Reading a nanobody interface on an archaeal iron-sulfur protein

The target is a 4Fe-4S dicluster domain-containing protein from Thermoprotei, possibly just one domain of it. The binder is a nanobody, numbered sequentially along the chain shown, as is the target. All structures and binding effects here come from computation, not from experiment.

Target sequence: MRLLNLEKLLVPVGFLQISPELCKGCGFCIEFCPRNVLEFSEDVNSRGYHYPIIRKGMEMSCSACGMCQRICPDYAIYLEKVEKIPAKKVIR

Starting nanobody: QVQLVESGGGLVQAGGSLRLSCAASGYMGRENLWGWFRQAPGKEREGVAAMNFKRKRMLYADSVKGRFTISRDKGKNTVYLQMDSLKPEDTATYYCAAIRQSFSRNHLVHWGQGTQVTVSS

Modelled complex:
Amino acid sequence: MRLLNLEKLLVPVGFLQISPELCKGCGFCIEFCPRNVLEFSEDVNSRGYHYPIIRKGMEMSCSACGMCQRICPDYAIYLEKVEKIPAKKVIR
Amino acid sequence: QVQLVESGGGLVQAGGSLRLSCAASGYMGRENLWGWFRQAPGKEREGVAAMNFKRKRMLYADSVKGRFTISRDKGKNTVYLQMDSLKPEDTATYYCAAIRQSFSRNHLVHWGQGTQVTVSS
């Protein structure tokens, strides 16, 4: 049996919704992301907390694992949708 | 003020086991989230396991799932990380962190000083 051609392989990519005003800045979502797609914002929300944002260039790198949503004590980040995208277009 | 102290690290051969402890020196409340994190030389710190006691929810990094187990001694304000089937790749400084969650106030994040785990091949 031949290995699958990467150009024909689809992989799930997650698209996150982040609600900055709910975030209280604990950083657990960033620390637990297995693909390291999150970082703290340079800006702060109205309460003075830095919140998670997607790192530049990693907009297609979320593997839709859901760990950030499950760990967040503020419900400030969740997996909004998942799309199947050709593997060759995904930066891990 | 709450202080977290990790213990139980050491040198172990591949395939072995260690149990890490994280003891809090003060009251953390029922609404808290605990996590174990690790940092190997030249790498960013990464999350290993977390436990939300109120939601009874445990999370594990894929690299340790099935080998590591987080648990709590309810009466002693202590969280454990049981590490089985250890691999050289698990070598790192392991940190405990806890968040005292607050509905109406800021979260308070506490970090331990870390304990070294070295797994020899």

The site includes the target's helical residues Phe28, Glu31, Phe32, Met67, Arg70 and Ile71, and loop residues such as Cys26, Pro73 and Tyr75. Each candidate is built from, and compared with, the best design so far. All substitutions are in the nanobody.

Problem: Leu59 in CDR2 rests against the target's Met67, Arg70 and Ile71. What does L59A do?

Solution: The candidate ranks worse and is set aside. No reliable binding pose emerges, probably because alanine is too short to cover this largely nonpolar patch.

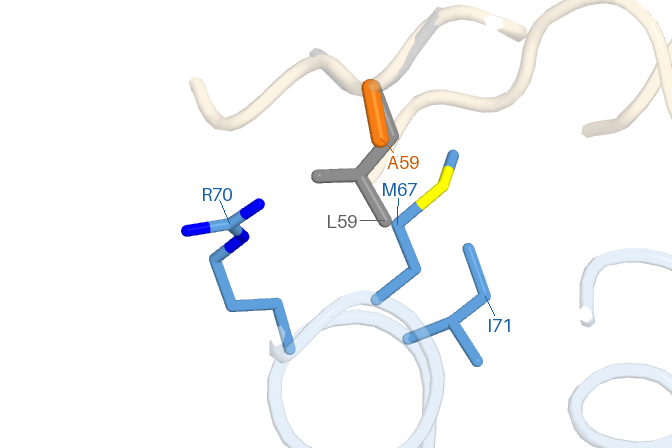
L59A laid onto the earlier pose, with the old side chain gray, the new one orange and the target's Met67, Arg70 and Ile71 blue. The close-ups each come from a single predicted structure, whose polar contacts are dashed; the discussion ignores those that don't recur across predictions.

Problem: Gly35 in CDR1 grazes the target's Phe28, while Arg55 in CDR2 lies against and hydrogen-bonds to the target's Tyr75. How do G35I and R55E fare together?

Solution: They rank lower, with no dependable pose, and are dropped. Isoleucine may crowd Phe28, or glutamate may fail to replace arginine's long reach and hydrogen-bond donors.

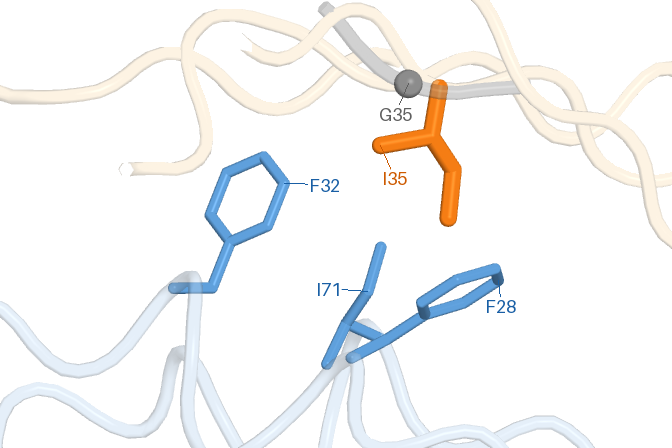
G35I with the target's Phe28, Phe32 and Ile71.

Problem: Ser102 in CDR3 makes a backbone hydrogen bond with the target's Lys24. What follows from S102D?

Solution: The ranking hardly moves, so serine stays. Asp102 has no lasting contact, while the nanobody's Arg55 gains a hydrogen bond to the target's Cys72 backbone. The Lys24 bond may be dispensable, or its loss offset.

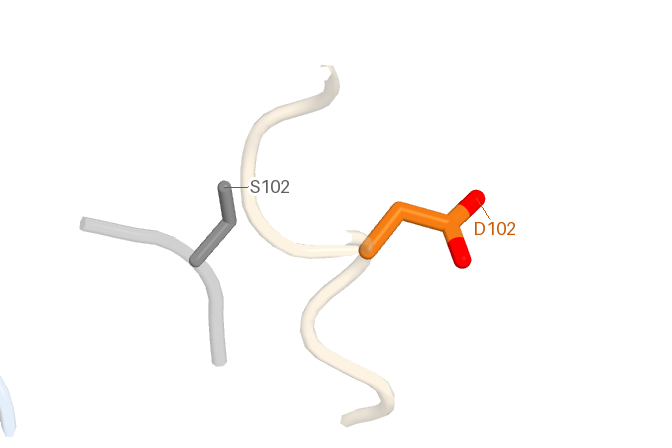
S102D, with the old binder laid onto the new pose and no target residue close enough to draw.

Problem: Leu33 in CDR1 nestles among the target's Phe28, Ile71 and Pro73, and Ala97 in CDR3 also meets Phe28. What happens with L33Q and A97L?

Solution: This candidate ranks worse and is not kept. Its placement is uncertain. A polar amide in a nonpolar pocket could be responsible, as could extra bulk at 97.

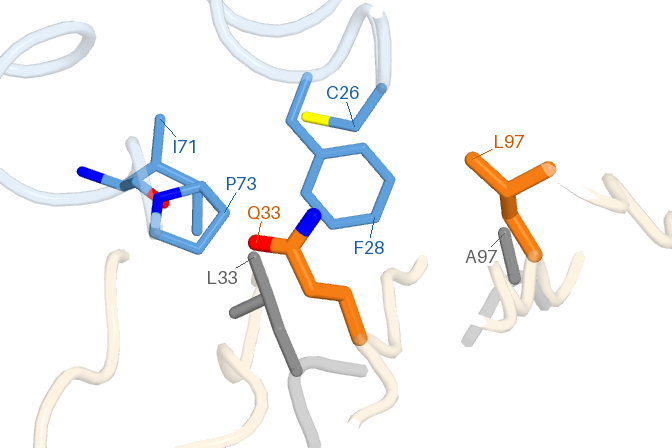
L33Q and A97L with the target's Cys26, Phe28, Ile71 and Pro73.

Problem: L33Y alone puts an aromatic ring where leucine meets the target's Phe28, Ile71 and Pro73. How does it compare?

Solution: It ranks lower, and leucine remains. With no convincing pose to inspect, a reasonable guess is that tyrosine is too large and rigid for the space.

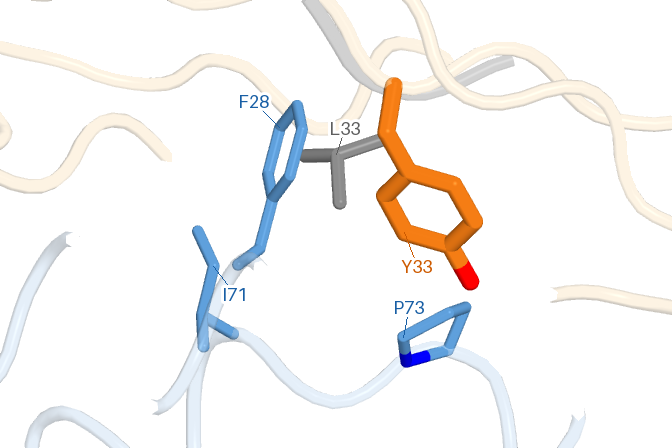
L33Y laid onto the earlier pose, with the target's Phe28, Ile71 and Pro73.

Problem: L33M changes the same pocket residue, and F103Q replaces a CDR3 ring that only brushes the target's Lys24. What is the result?

Solution: The candidate ranks about level and is not adopted. Met33 keeps leucine's partners, Gln103 has no steady one, and the nanobody's Arg105 gains a backbone hydrogen bond with the target's Tyr49. Flexible, nonpolar methionine seems a workable stand-in for leucine.

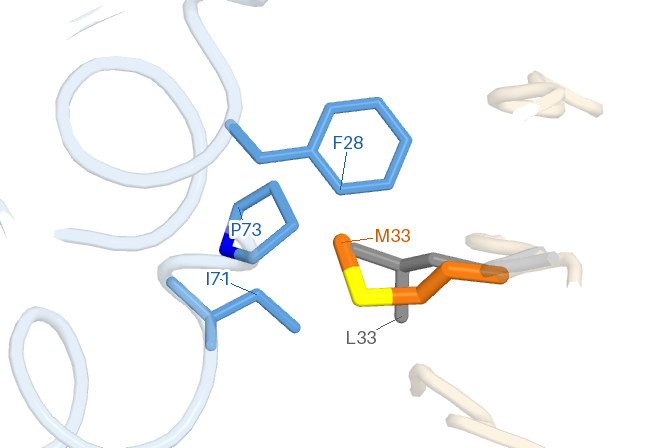
L33M with the target's Phe28, Ile71 and Pro73.

Problem: What if L33R places a positive charge where leucine contacts the target's Phe28, Ile71 and Pro73?

Solution: Binding is predicted to be weaker, with no trustworthy pose, so the substitution is dropped. Burying a charge among nonpolar side chains probably costs too much.

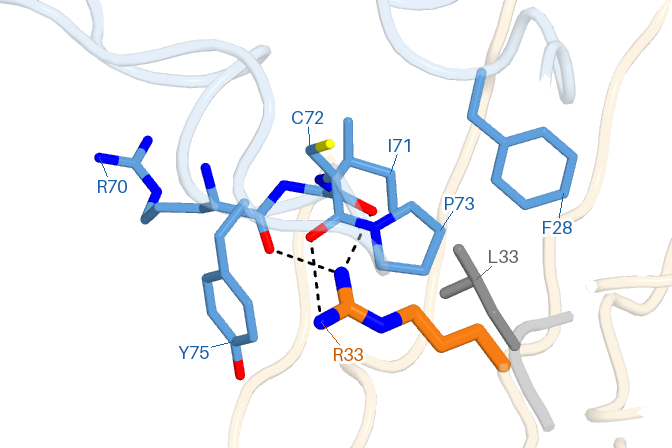
L33R with the target's Phe28, Arg70, Ile71, Cys72, Pro73 and Tyr75.

Problem: Leu33 and Gly35 both face the target's Phe28, the glycine only just touching it. How does L33M do alongside G35K?

Solution: The pair ranks worse, yields no clear pose and is discarded. Since Met33 is tolerated in another pairing, suspicion falls on the long, charged lysine.

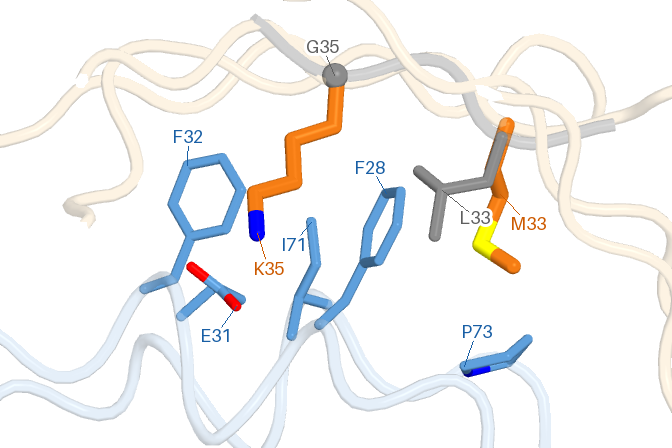
L33M and G35K laid onto the earlier pose, with the target's Phe28, Glu31, Phe32, Ile71 and Pro73.

Problem: In CDR3, Ile99 sits against the target's Cys26 and Phe28, and Ser102 bonds to its Lys24. What comes of I99F with S102H?

Solution: The ranking is essentially unchanged, and the starting design stays. Phe99 touches Lys24, Cys26 and Pro73, while His102 merely skims Lys24. The nanobody's Ala50 gains contact with Phe28 as its Ala97 loses it. Contacts appear to be traded without net benefit.

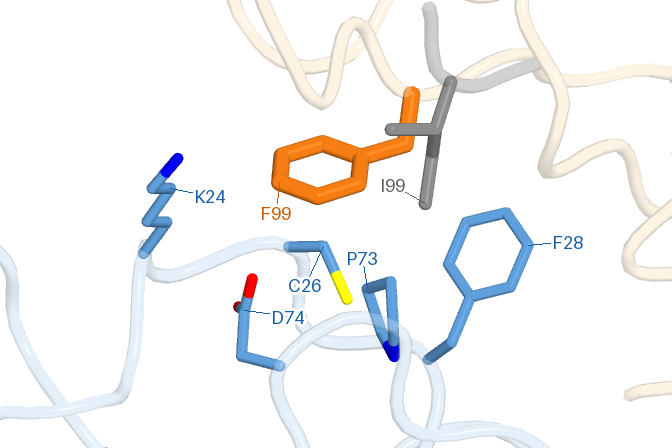
I99F with the target's Lys24, Cys26, Phe28, Pro73 and Asp74.

Problem: Trp34 in CDR1 makes slight contact with the target's Phe28, and Val109 in CDR3 leans on its Cys26. How do W34V and V109R fare?

Solution: This candidate ranks far higher and becomes the best design so far. Val34 still only grazes Phe28, and Arg109 has no stable partner, so their own contacts do not explain the gain. Elsewhere, the nanobody's Asn32 meets the target's Pro73, and its Asn52 hydrogen-bonds to the backbone of Arg70 and Ile71, while Arg55 loses its bond to Tyr75. The loops may settle differently, but neither substitution can be credited alone.

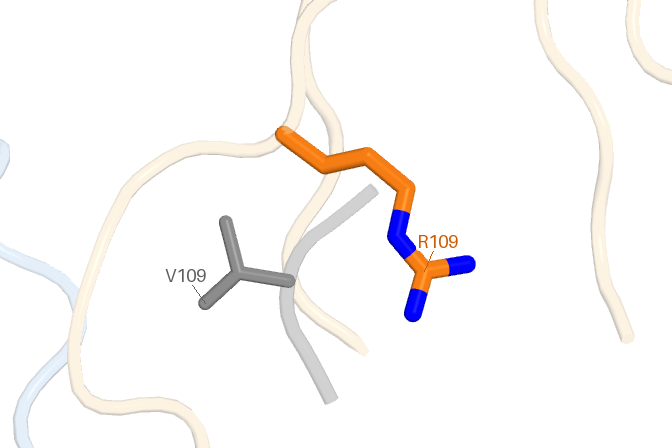
V109R, with the old binder laid onto the new pose and no target residue near enough to draw.

Problem: Arg57 in CDR2 lies near the target's Arg70, and Leu108 in CDR3 has no regular target contact. What do R57M and L108P do?

Solution: The candidate is predicted to bind more tightly, and both substitutions carry forward. Met57 packs against Arg70, while Pro108 makes no lasting contact. Swapping like-charge repulsion for nonpolar packing is a plausible cause, though proline could also help by shaping the loop.

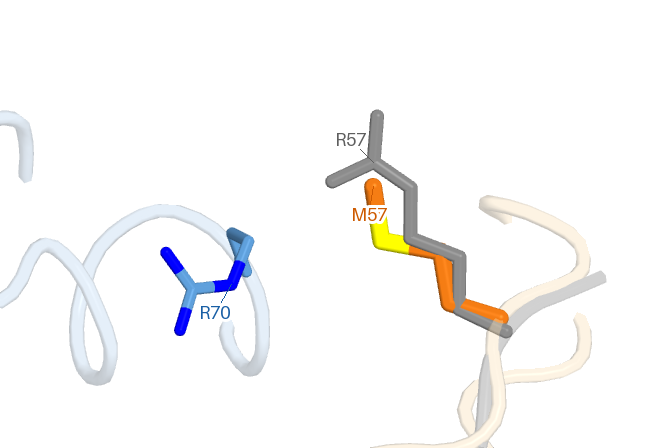
R57M with the target's Arg70.

Problem: Ile99 now rests on the target's Cys26. What is the effect of I99S?

Solution: It ranks better, making this the best design so far. Ser99 only brushes Cys26 and Phe28, but the nanobody's Phe103 now lies against the target's Cys26 and Gly27. The smaller side chain may give CDR3 room to bring that ring in.

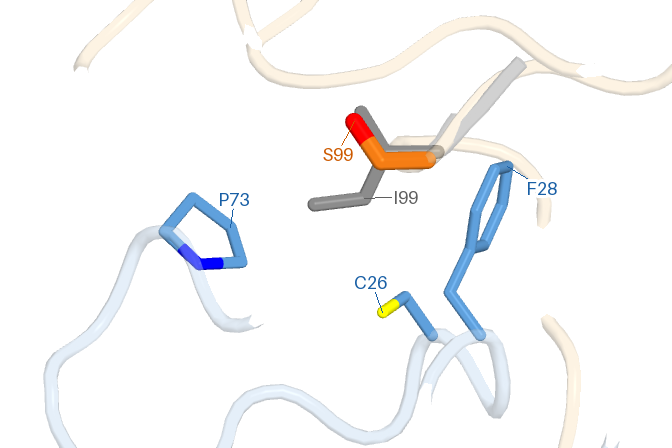
I99S with the target's Cys26, Phe28 and Pro73.

Problem: Val34 and Gly35 each lightly touch the target's Phe28. What happens when V34L and G35W enlarge both?

Solution: The candidate ranks far worse and is dropped. No credible pose is found. Given the other results at 35, crowding by tryptophan is the likelier cause, though Leu34 is not tested separately.

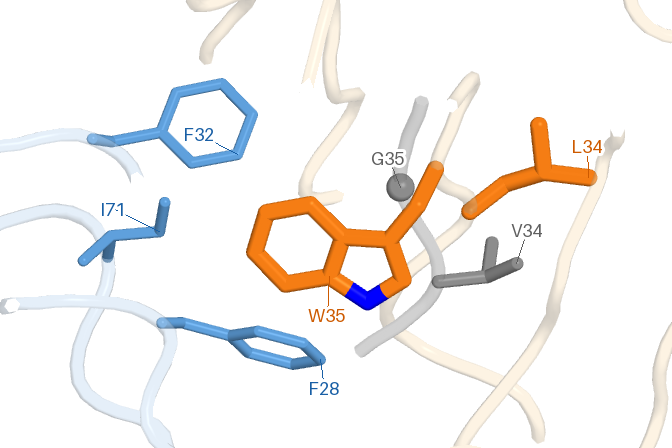
G35W and V34L with the target's Phe28, Phe32 and Ile71.

Problem: How does G35Y fare alone, replacing the glycine at the edge of the target's Phe28?

Solution: It ranks much lower, so glycine stays. Tyr35 contacts Phe28, Phe32 and Ile71 and hydrogen-bonds to the Ile71 backbone. However, the pose shifts: the nanobody's Leu33 loses Phe28 and Ile71, and its Asn32 loses Pro73. The ring seems to win its contacts by displacing a better arrangement.

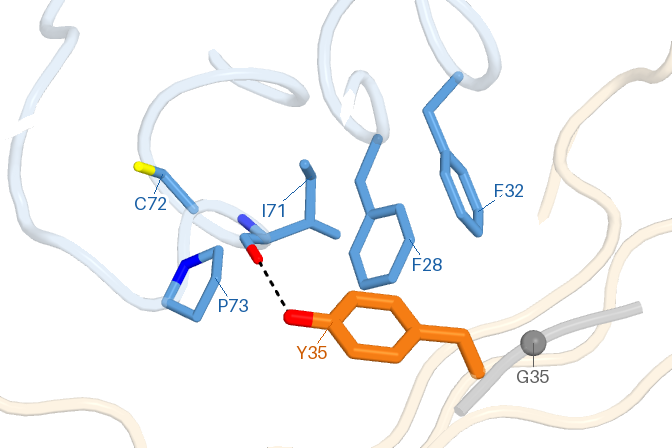
G35Y with the target's Phe28, Phe32, Ile71, Cys72 and Pro73.

Problem: Leu33 occupies its pocket, while Arg55 now hydrogen-bonds to the backbone of the target's Gln69 and Cys72 and lies against Tyr75. What about L33E with R55K?

Solution: Predicted binding is far weaker, no firm pose appears, and neither substitution is kept. Glutamate probably suits the nonpolar pocket poorly, and lysine may not reproduce arginine's spread of hydrogen bonds despite sharing its charge.

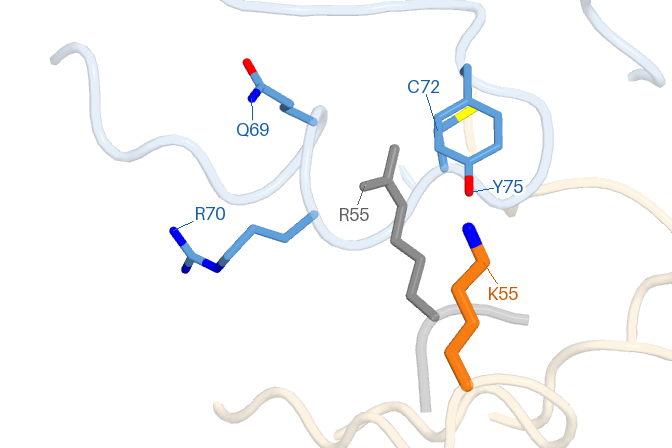
R55K laid onto the earlier pose, with the target's Gln69, Arg70, Cys72 and Tyr75.

Problem: Asn52 in CDR2 bonds to the backbone of the target's Arg70 and Ile71, and Ser99 skims its Cys26 and Phe28. How do N52Q and S99F compare?

Solution: Together they rank far lower and are discarded. Gln52 touches Pro73 but loses the backbone bonds, and Phe99 meets Lys24 and Cys26. Despite some new contacts elsewhere, the nanobody's Leu33 lets go of Ile71 and its Arg55 of Gln69. Glutamine may overshoot asparagine's partners, and bulk at 99 may undo serine's benefit.

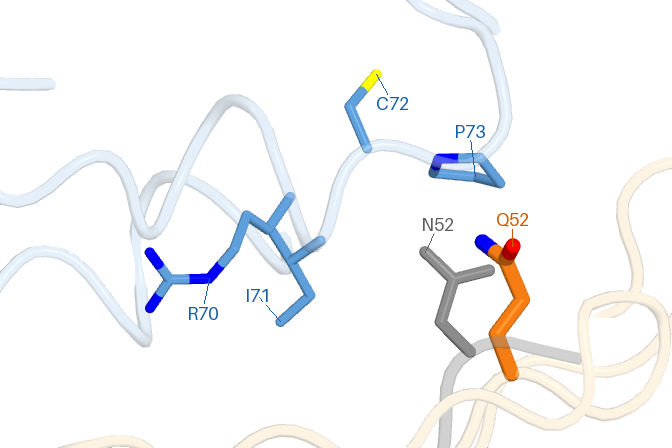
N52Q with the target's Arg70, Ile71, Cys72 and Pro73.

The best design overall carries W34V, R57M, I99S, L108P and V109R. It ranks far better than the start, and its interface is predicted with confidence.

Final nanobody: QVQLVESGGGLVQAGGSLRLSCAASGYMGRENLVGWFRQAPGKEREGVAAMNFKRKMMLYADSVKGRFTISRDKGKNTVYLQMDSLKPEDTATYYCAASRQSFSRNHPRHWGQGTQVTVSS

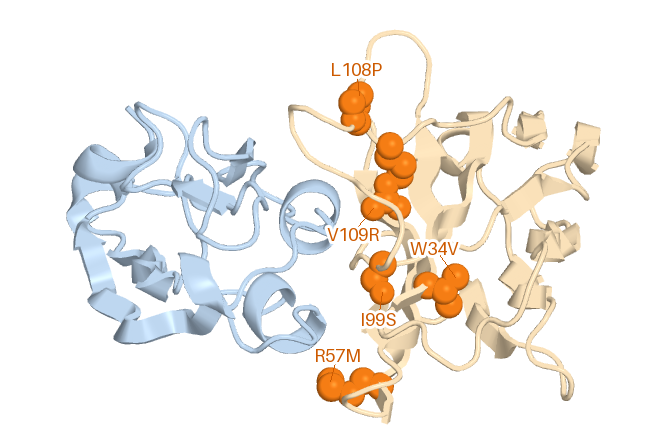
The final complex, with the target pale blue, the binder pale orange and side chains that differ from the start as orange spheres.

The predictions favor close nonpolar cover of the target's Phe28, Phe32, Ile71 and Pro73. That means leucine, or perhaps methionine, at nanobody position 33, leucine at 59 and glycine at 35. Framework Phe37 completes this cover, while Arg45 forms a salt bridge and Gly47 a backbone hydrogen bond with the target's Glu31, though none of these is varied.

Around that core, the models favor the nanobody's Asn52 and Arg55 as hydrogen-bond donors to the target backbone from Gln69 to Cys72, and uncharged Met57 beside the target's Arg70. A small residue at 99 is preferred, with Phe103 reaching the target's Cys26. In the final model, the nanobody's Arg109 also bonds to the Cys26 backbone, and its Arg105 pairs with the target's Glu42. Val34 and Pro108 belong to favored pairs, but their separate worth is unknown.

The predictions argue against charged, polar or aromatic side chains at 33, bulk at 35, trimming 59 to alanine and, more tentatively, replacing 52 or 55 or putting a positive charge at 57.